Side-chain replacements in a nanobody against a Flavobacterium nucleotidyltransferase family protein

The binder covers a patch of loops and adjoining helix, where aromatic and aliphatic side chains lie among polar and charged ones. The patch belongs to a nucleotidyltransferase family protein from an unclassified Flavobacterium, and the binder is a 122-residue nanobody (VHH). All structures and changes in binding here are computed, and none is measured.

Target sequence: MSSFGLSSNYITKINSVFHQYFNIDEVIIFGSRAKGNYRDNSDIDLAIKGKLIDLSTLQQIENKLEELYIPNFIDLIIFDKIENPHLVNHINRVGKQFYKKGKSY

Starting nanobody: QVQLVESGGGLVQAGGSLRLSCAASGRTSSIHVMGWFRQAPGKERDIVAAILPSSGSTYYADSVKGRFTISRDNAKNTVYLQMNSLKPEDTAVYYCNAAPYVLDFGSEGSSWGQGTQVTVSS

This is the structural model for those sequences.
């Protein structure tokens, strides 16, 4: 559960991208990998918390994550822009910290 | 290219206030993010505050939250840093920066001003 079914190498690579952005405060993993009912090929569902994260910045982050060649699909959303209250409640209930600014990884 | 002209630095007593200005000229339509860094002697440049001129969204370093306010005047292509409740540890050269992408802010691909000295005496 602590690795969300992901190798430490994949987690390190993903977090190295987030670390490049001064404006990402935290990233929360949610969905099956947070709940523990994932399969090996399950998506990596991530919600980004921070400032100044507009569409242009999100697209840039997505492009950098694609360059890691991790086989799983990484689904990124901006937490503060979620319109569906059920998704907000899900993330608040089952979400787990994947990245925190200033924490050593 | 983009040229940045800073003003408003100086010497001030602890607890005092200063307002920095940064006026952009040239290819200002390419600017997506603007703001300030500061560099104290013997230290690296650290981000202080940033703004997206298009939306007005802002960012502040933890050390300045609640004391500093970044704002914009898009008609003048200018951003301001209102610095209140100044402390001796705020003493630094303050540099304006503008970039076409948030990732470029403060790095290669961005534009820098010449810097303005802020000195806060105890």
């Amino acid at each position: 559960m602590s690795s969300f079914g992901l190798s430490s190498n994949y987690i390190t690579k993903i977090n190295s991208v987030f670390h490049q952005y001064f404006n990402i405060d935290e990233v929360i993993i949610f969905g099956s990998r947070a709940k523990g009912n994932y399969r090996d090929n399950s998506d990596i569902d991530l919600a980004i918390k921070g400032k100044l994260i507009d569409l242009s910045t999100l697209q840039q982050i997505e492009n950098k994550l694609e360059e890691l060649y991790i086989p799983n699909f990484i689904d990124l959303i901006i937490f503060d822009k979620i319109e569906n209250p059920h998704l907000v409640n899900h993330i608040n209930r089952v979400g787990k910290q994947f990245y925190k600014k200033g924490k050593s990884y | 290219q983009v040229q940045l002209v800073e003003s408003g630095g100086g010497l001030v007593q602890a607890g005092g206030s200063l307002r920095l200005s940064c006026a952009a000229s040239g290819r200002t339509s390419s600017i997506h993010v603007m703001g300030w860094f500061r560099q104290a002697p013997g230290k690296e440049r650290d981000i202080v505050a940033a703004i997206l001129p298009s939306s007005g969204s802002t960012y502040y370093a933890d050390s300045v939250k609640g004391r500093f306010t970044i704002s914009r005047d898009n008609a003048k292509n200018t951003v301001y840093l209102q610095m209140n409740s100044l402390k001796p540890e705020d003493t630094a050269v303050y540099y304006c920066n503008a970039a076409p992408y948030v990732l470029d802010f403060g790095s290669e691909g961005s534009s820098w001003g010449q810097g303005t000295q802020v000195t806060v005496s105890s």

Numbering runs sequentially along each chain and follows no antibody scheme. At the start, binder I47, Y59, V102 and F105 gather around target F22. Binder Y59 also meets target K51 and L52 and hydrogen-bonds to target K101. Binder H32 hydrogen-bonds to target D54, binder L103 lies against target Q20, Y21, Q60 and K64, and the binder's own L52 rests on target L52.

1. The binder is modified through L103Q, in CDR3, and its predicted affinity falls. Leucine lies against target Q20, Y21, Q60 and K64, whereas the glutamine mutant cannot be placed reliably. A long, flexible amide may fit this spot poorly, though there are no new contacts to confirm it. The starting nanobody remains the working design.

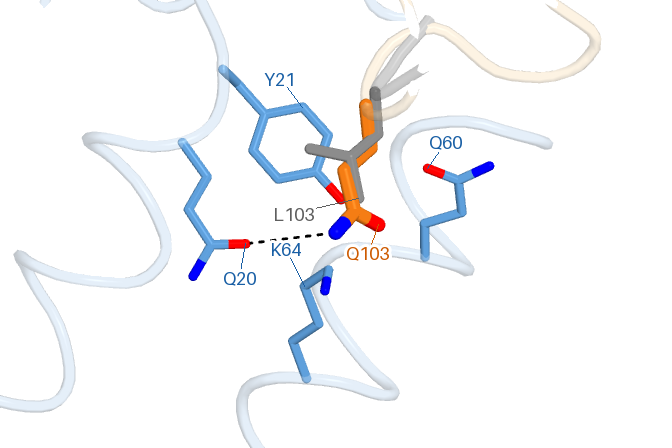
L103Q beside target Q20, Y21, Q60 and K64, with the old side chain gray, the new one orange and target residues blue. Only one of the repeated predictions is pictured each time, with dashes for its possible hydrogen bonds; some don't hold up in repeat predictions, and the text doesn't count them.

2. Entry for V102M, in CDR3; relative to the working design, predicted binding improves. Valine meets only target F22, while methionine also reaches Y21, N23, L52 and T57. Fuller coverage of this partly nonpolar patch probably outweighs two losses, the bond from binder Y59 to target K101 and the contact of binder L103 with target K64. V102M is carried forward.

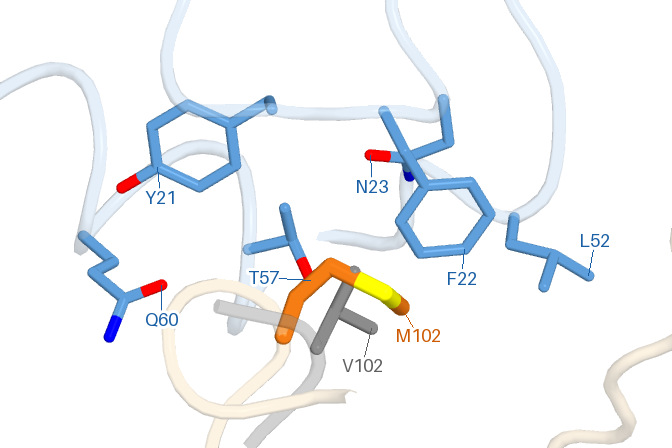
V102M with target Y21, F22, N23, L52, T57 and Q60.

3. Under the L52Y replacement in CDR2, interaction with the target is expected to be strongly disfavoured. The binder's leucine makes a nonpolar contact with target L52, and with tyrosine no dependable arrangement emerges. The larger, rigid ring may not fit the space, so leucine stays.

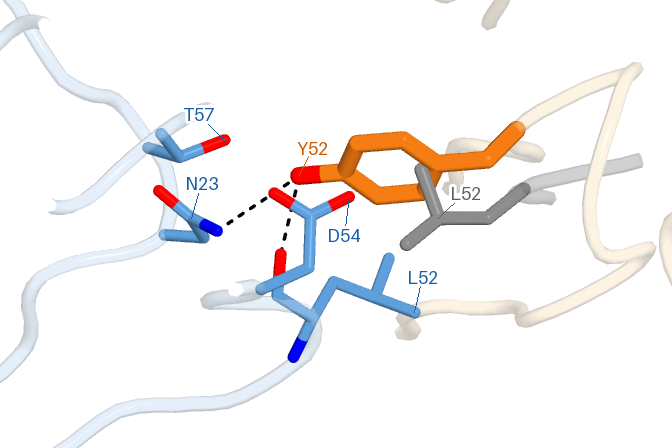
Binder L52Y with target N23, L52, D54 and T57.

4. The modelled interaction of the H32T mutant loses much strength against the working design. This CDR1 histidine now only grazes target D54, S56 and T57, yet threonine leaves the binder without a settled position. Such light contacts do not explain so large a loss. Histidine is kept.

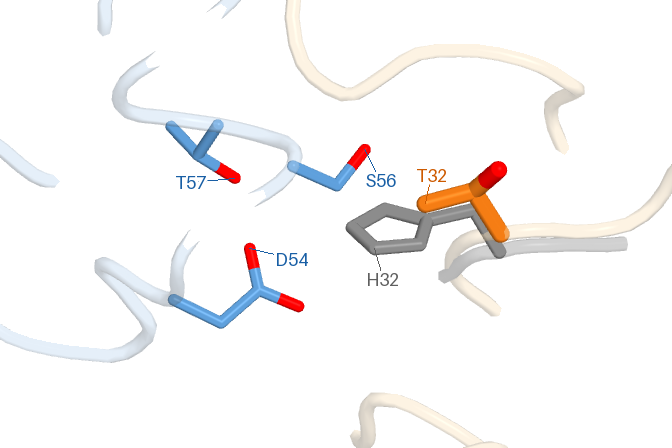
H32T with target D54, S56 and T57.

5. Owing to A50M, in CDR2, the complex is predicted to weaken sharply. Alanine sits just within reach of target F22 and L52, and the methionine mutant has no trustworthy placement. The position probably lacks room for a long side chain, and alanine remains.

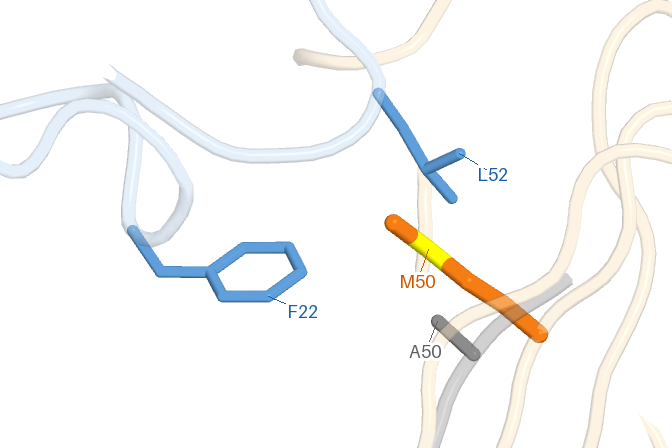
A50M with target F22 and L52.

6. The binder is altered through L103V, and its computed affinity holds about steady. Leucine contacts target Q20, Y21 and Q60; valine keeps Y21 and trades the others for K64. Binder Y101 picks up target Q60, while binder M102 lets go of target L52. The gains and losses appear to cancel, and the replacement is not adopted.

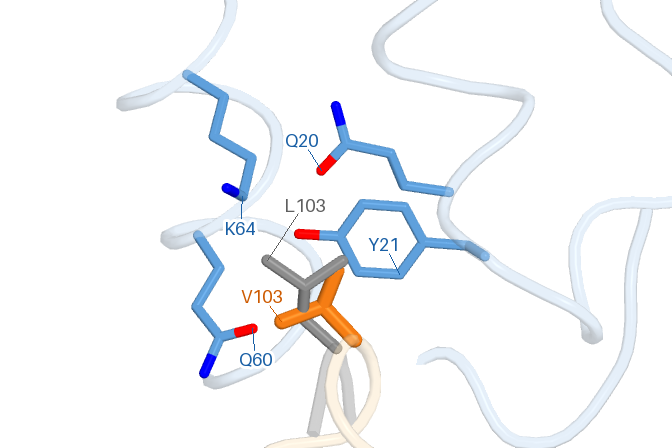
L103V with target Q20, Y21, Q60 and K64.

7. Entry for M102Y; predicted binding deteriorates greatly. Methionine fits against target Y21, F22, N23, L52 and T57, but the tyrosine mutant finds no reliable position. A broad, flat ring probably cannot follow this surface as an aliphatic chain does. The working design keeps methionine.

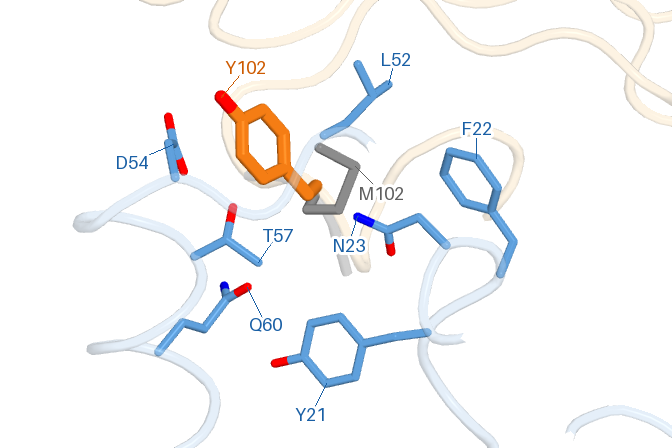
M102Y laid onto the earlier design's pose, with target Y21, F22, N23, L52, D54, T57 and Q60.

8. Under L103W, binding is expected to be heavily disfavoured. Leucine's contacts with target Q20, Y21 and Q60 give way to a complex whose geometry is uncertain. The indole may be too bulky for this part of CDR3, and the mutant is set aside.

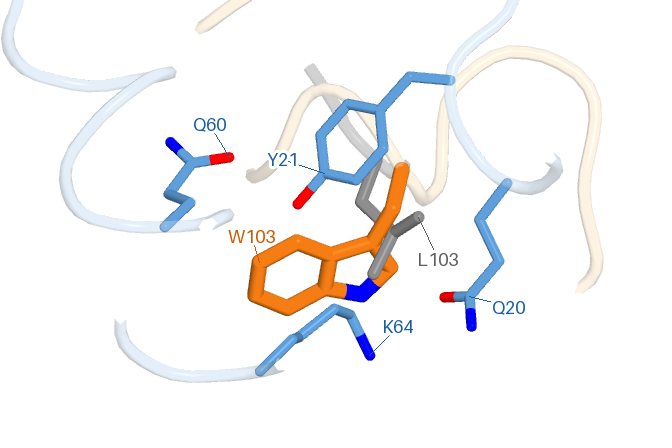
L103W with target Q20, Y21, Q60 and K64.

9. The modelled interaction of the Y101I mutant keeps roughly the strength of the working design. This CDR3 tyrosine brushes target Q60, and isoleucine sits more firmly against it. Closer nonpolar contact with a polar side chain seems to add little, so tyrosine stays.

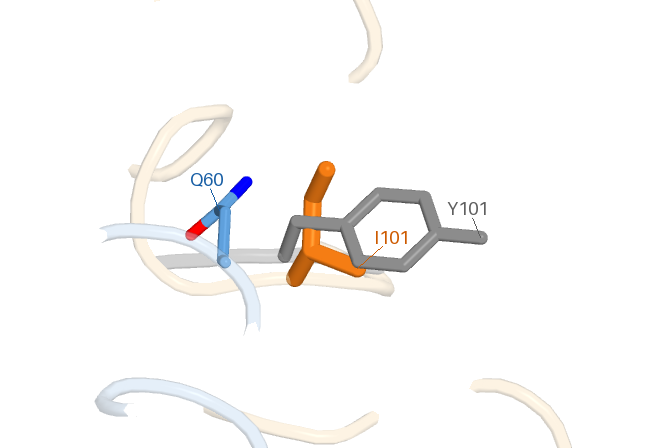
Binder Y101I with target Q60.

10. Owing to M102I, the predicted complex strengthens. Isoleucine retains target Y21, F22, L52 and T57 while giving up N23, and the hydrogen bond from binder Y59 to target K101 returns. A branched, less flexible chain may fill the patch with less freedom to lose on binding. M102I enters the working design.

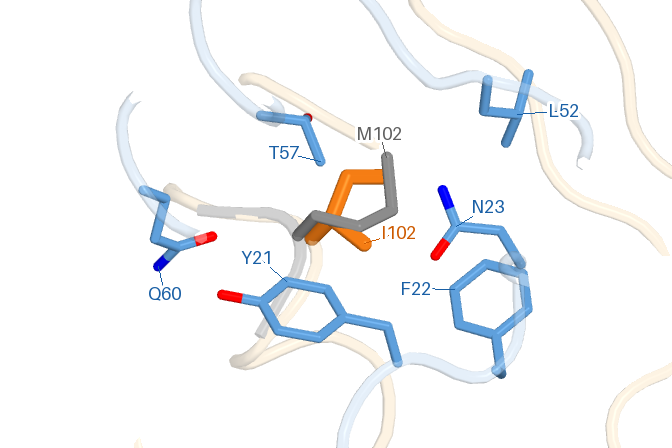
M102I with target Y21, F22, N23, L52, T57 and Q60.

11. The binder is changed through T58R, in CDR2, and its predicted affinity drops. Threonine and arginine both only skim target K51 and L52, so the contacts do not account for the result. Repulsion between arginine and target K51 is one possibility. Threonine is retained.

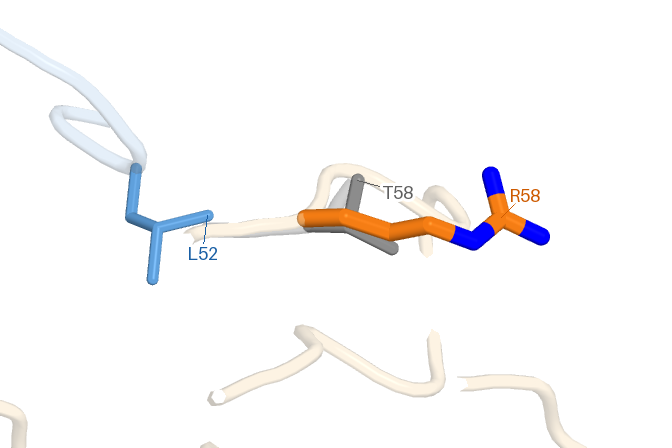
T58R with target L52.

12. Entry for L103A; relative to the working design, computed binding deteriorates. Leucine here touches target Q20, Y21 and K64, while alanine reaches only Y21. Binder Y101 gains target Q60, but binder I102 loses target L52. A methyl group probably gives up surface with no polar bond to compensate, and leucine stays.

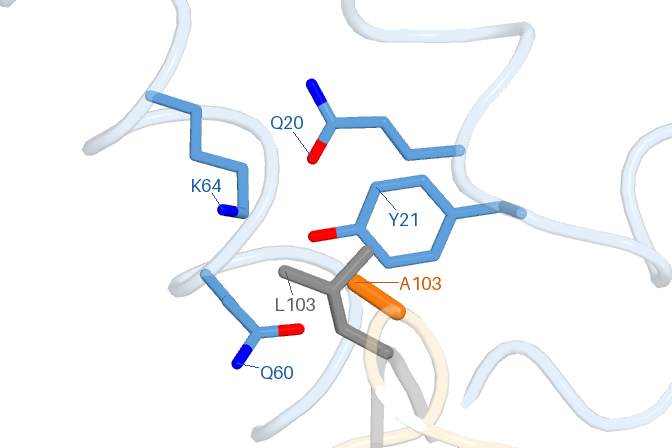
L103A with target Q20, Y21, Q60 and K64.

13. Under Y59W, in CDR2, interaction with the target is expected to be favoured. Tryptophan preserves tyrosine's contacts with target F22, K51 and L52 and adds N23, although the hydrogen bond to target K101 goes. The wider aromatic face appears to be worth more than that bond. Y59W is carried forward alongside I102.

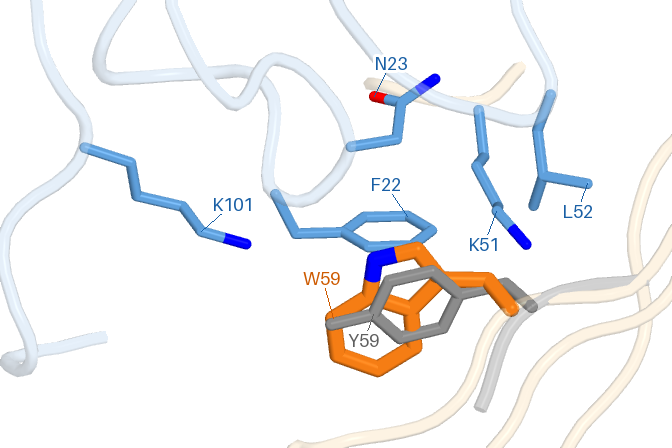
Y59W with target F22, N23, K51, L52 and K101.

14. The modelled interaction of the V33I mutant about matches that of the working design. This CDR1 valine has no lasting contact with the target, and isoleucine extends to target F22. That ring is already well surrounded, which may be why the addition brings no clear gain. Valine remains.

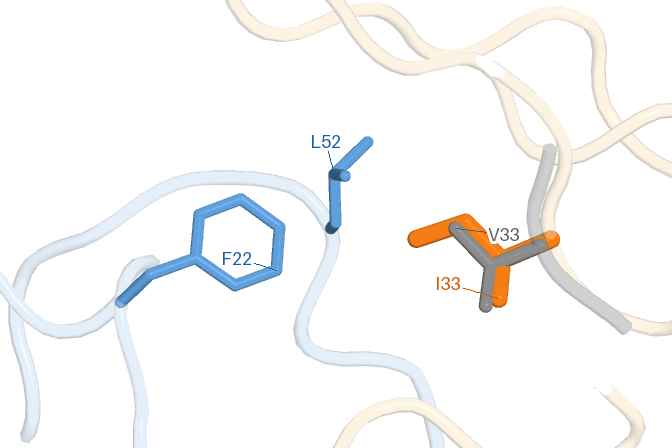
V33I with target F22 and L52.

15. Owing to L103W, now in the presence of binder W59 and I102, the predicted complex weakens greatly. Leucine meets target Q20 and Y21; tryptophan keeps Y21 but turns toward S56, T57 and Q60. Binder I102 meanwhile loses target T57, which suggests that the indole crowds its neighbour. The working design is unchanged.

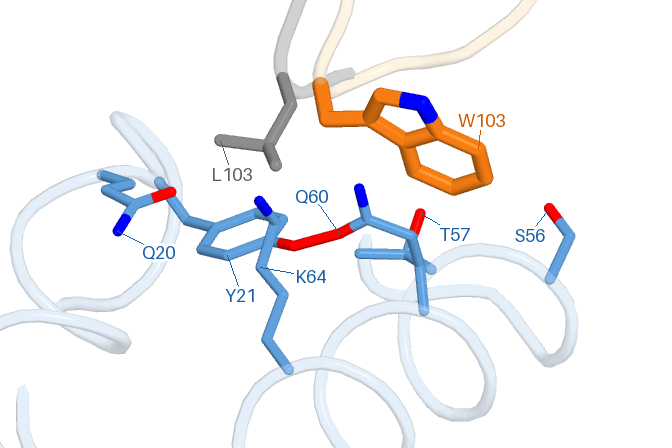
L103W with target Q20, Y21, S56, T57, Q60 and K64.

16. The binder is modified through I102F, and its computed affinity falls steeply. Phenylalanine keeps isoleucine's contacts with target Y21, F22, L52 and T57 and adds N23, so the contacts alone do not explain the fall. Together with the tyrosine mutant, it suggests that a ring has an unsuitable shape here, with or without a hydroxyl. Isoleucine is kept.

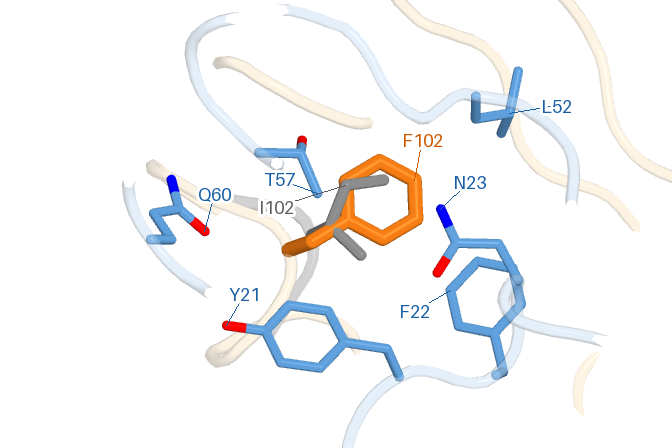
I102F with target Y21, F22, N23, L52, T57 and Q60.

17. Entry for Y101R; predicted binding persists essentially unchanged. Tyrosine by now rests against target Q60, and arginine does the same. The contact seems indifferent to aromatic, aliphatic or charged character, and the replacement is not taken up.

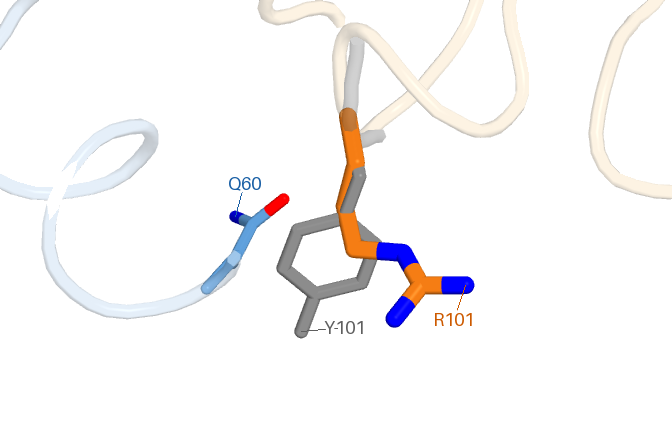
Binder Y101R with target Q60.

18. Under L103S, binding is expected to be largely unaffected. Serine keeps leucine's contact with target Y21, loses Q20 and forms a hydrogen bond to Q60, while binder I102 gains target N23. These additions may repay the lost surface in a way that alanine cannot. Leucine stays in place.

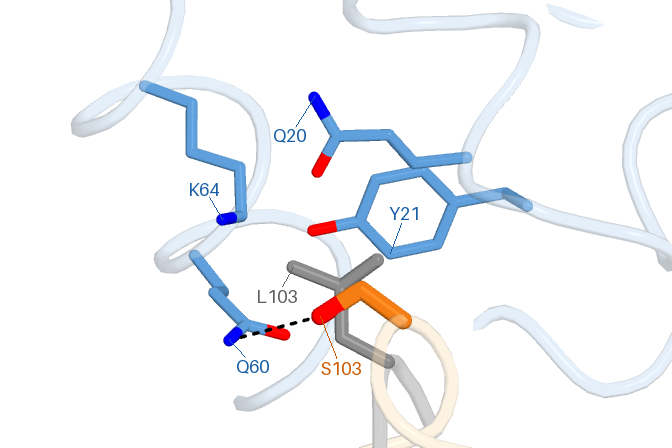
L103S with target Q20, Y21, Q60 and K64.

19. The modelled interaction of the H32Y mutant loses a great deal of strength against the working design. Histidine hydrogen-bonds to target D54, whereas tyrosine holds no consistent contact with the target. Since threonine also fares poorly, the imidazole probably offers a reach and geometry that neither hydroxyl side chain supplies. Histidine is retained.

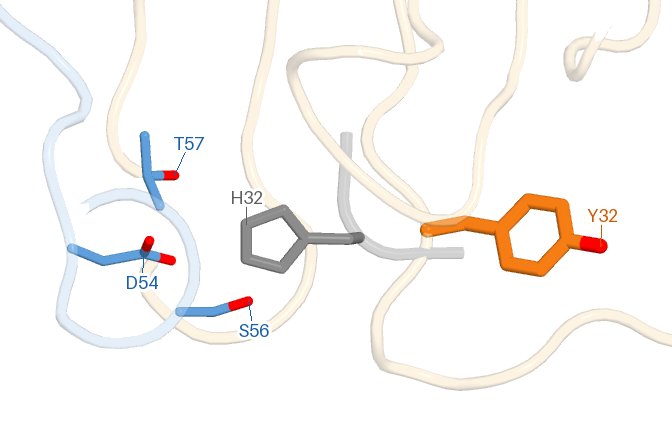
H32Y with target D54, S56 and T57.

The best design overall is the mutant of paragraph 13, which differs from the start by Y59W and V102I, the latter reached by way of methionine. Its predicted binding is far better than that of the starting nanobody, and its interface is modelled with moderate confidence.

Final nanobody: QVQLVESGGGLVQAGGSLRLSCAASGRTSSIHVMGWFRQAPGKERDIVAAILPSSGSTWYADSVKGRFTISRDNAKNTVYLQMNSLKPEDTAVYYCNAAPYILDFGSEGSSWGQGTQVTVSS

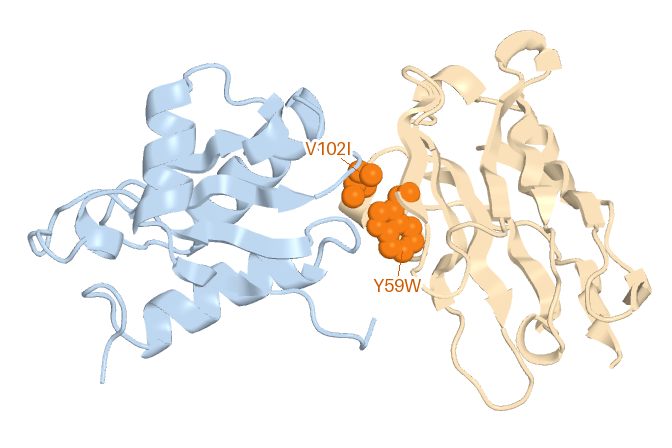
The whole final complex, with the target pale blue, the binder pale orange and the side chains that differ from the start as orange spheres.

The predictions favour a binder that covers target Y21, F22 and L52 with closely fitted nonpolar side chains. Binder position 102 does best with a medium-sized aliphatic residue, isoleucine ahead of methionine and methionine ahead of valine. Position 59 prefers the broad face of tryptophan, even at the cost of a hydrogen bond. Binder I47, A50 and F105 complete the surround of target F22, although I47 and F105 are untested. Leucine at binder position 52 and histidine at 32, facing target L52 and D54 respectively, are favoured over the replacements tried.

There is more latitude at binder positions 101 and 33, and position 103 accepts leucine, valine or a hydrogen-bonding serine, each touching target Y21. The predictions disfavour glutamine or alanine at 103 and arginine at 58. They weigh most heavily against replacing H32 with threonine or tyrosine, and against misplaced bulk: aromatic rings at 102, tryptophan at 103, methionine at 50 and tyrosine at binder position 52.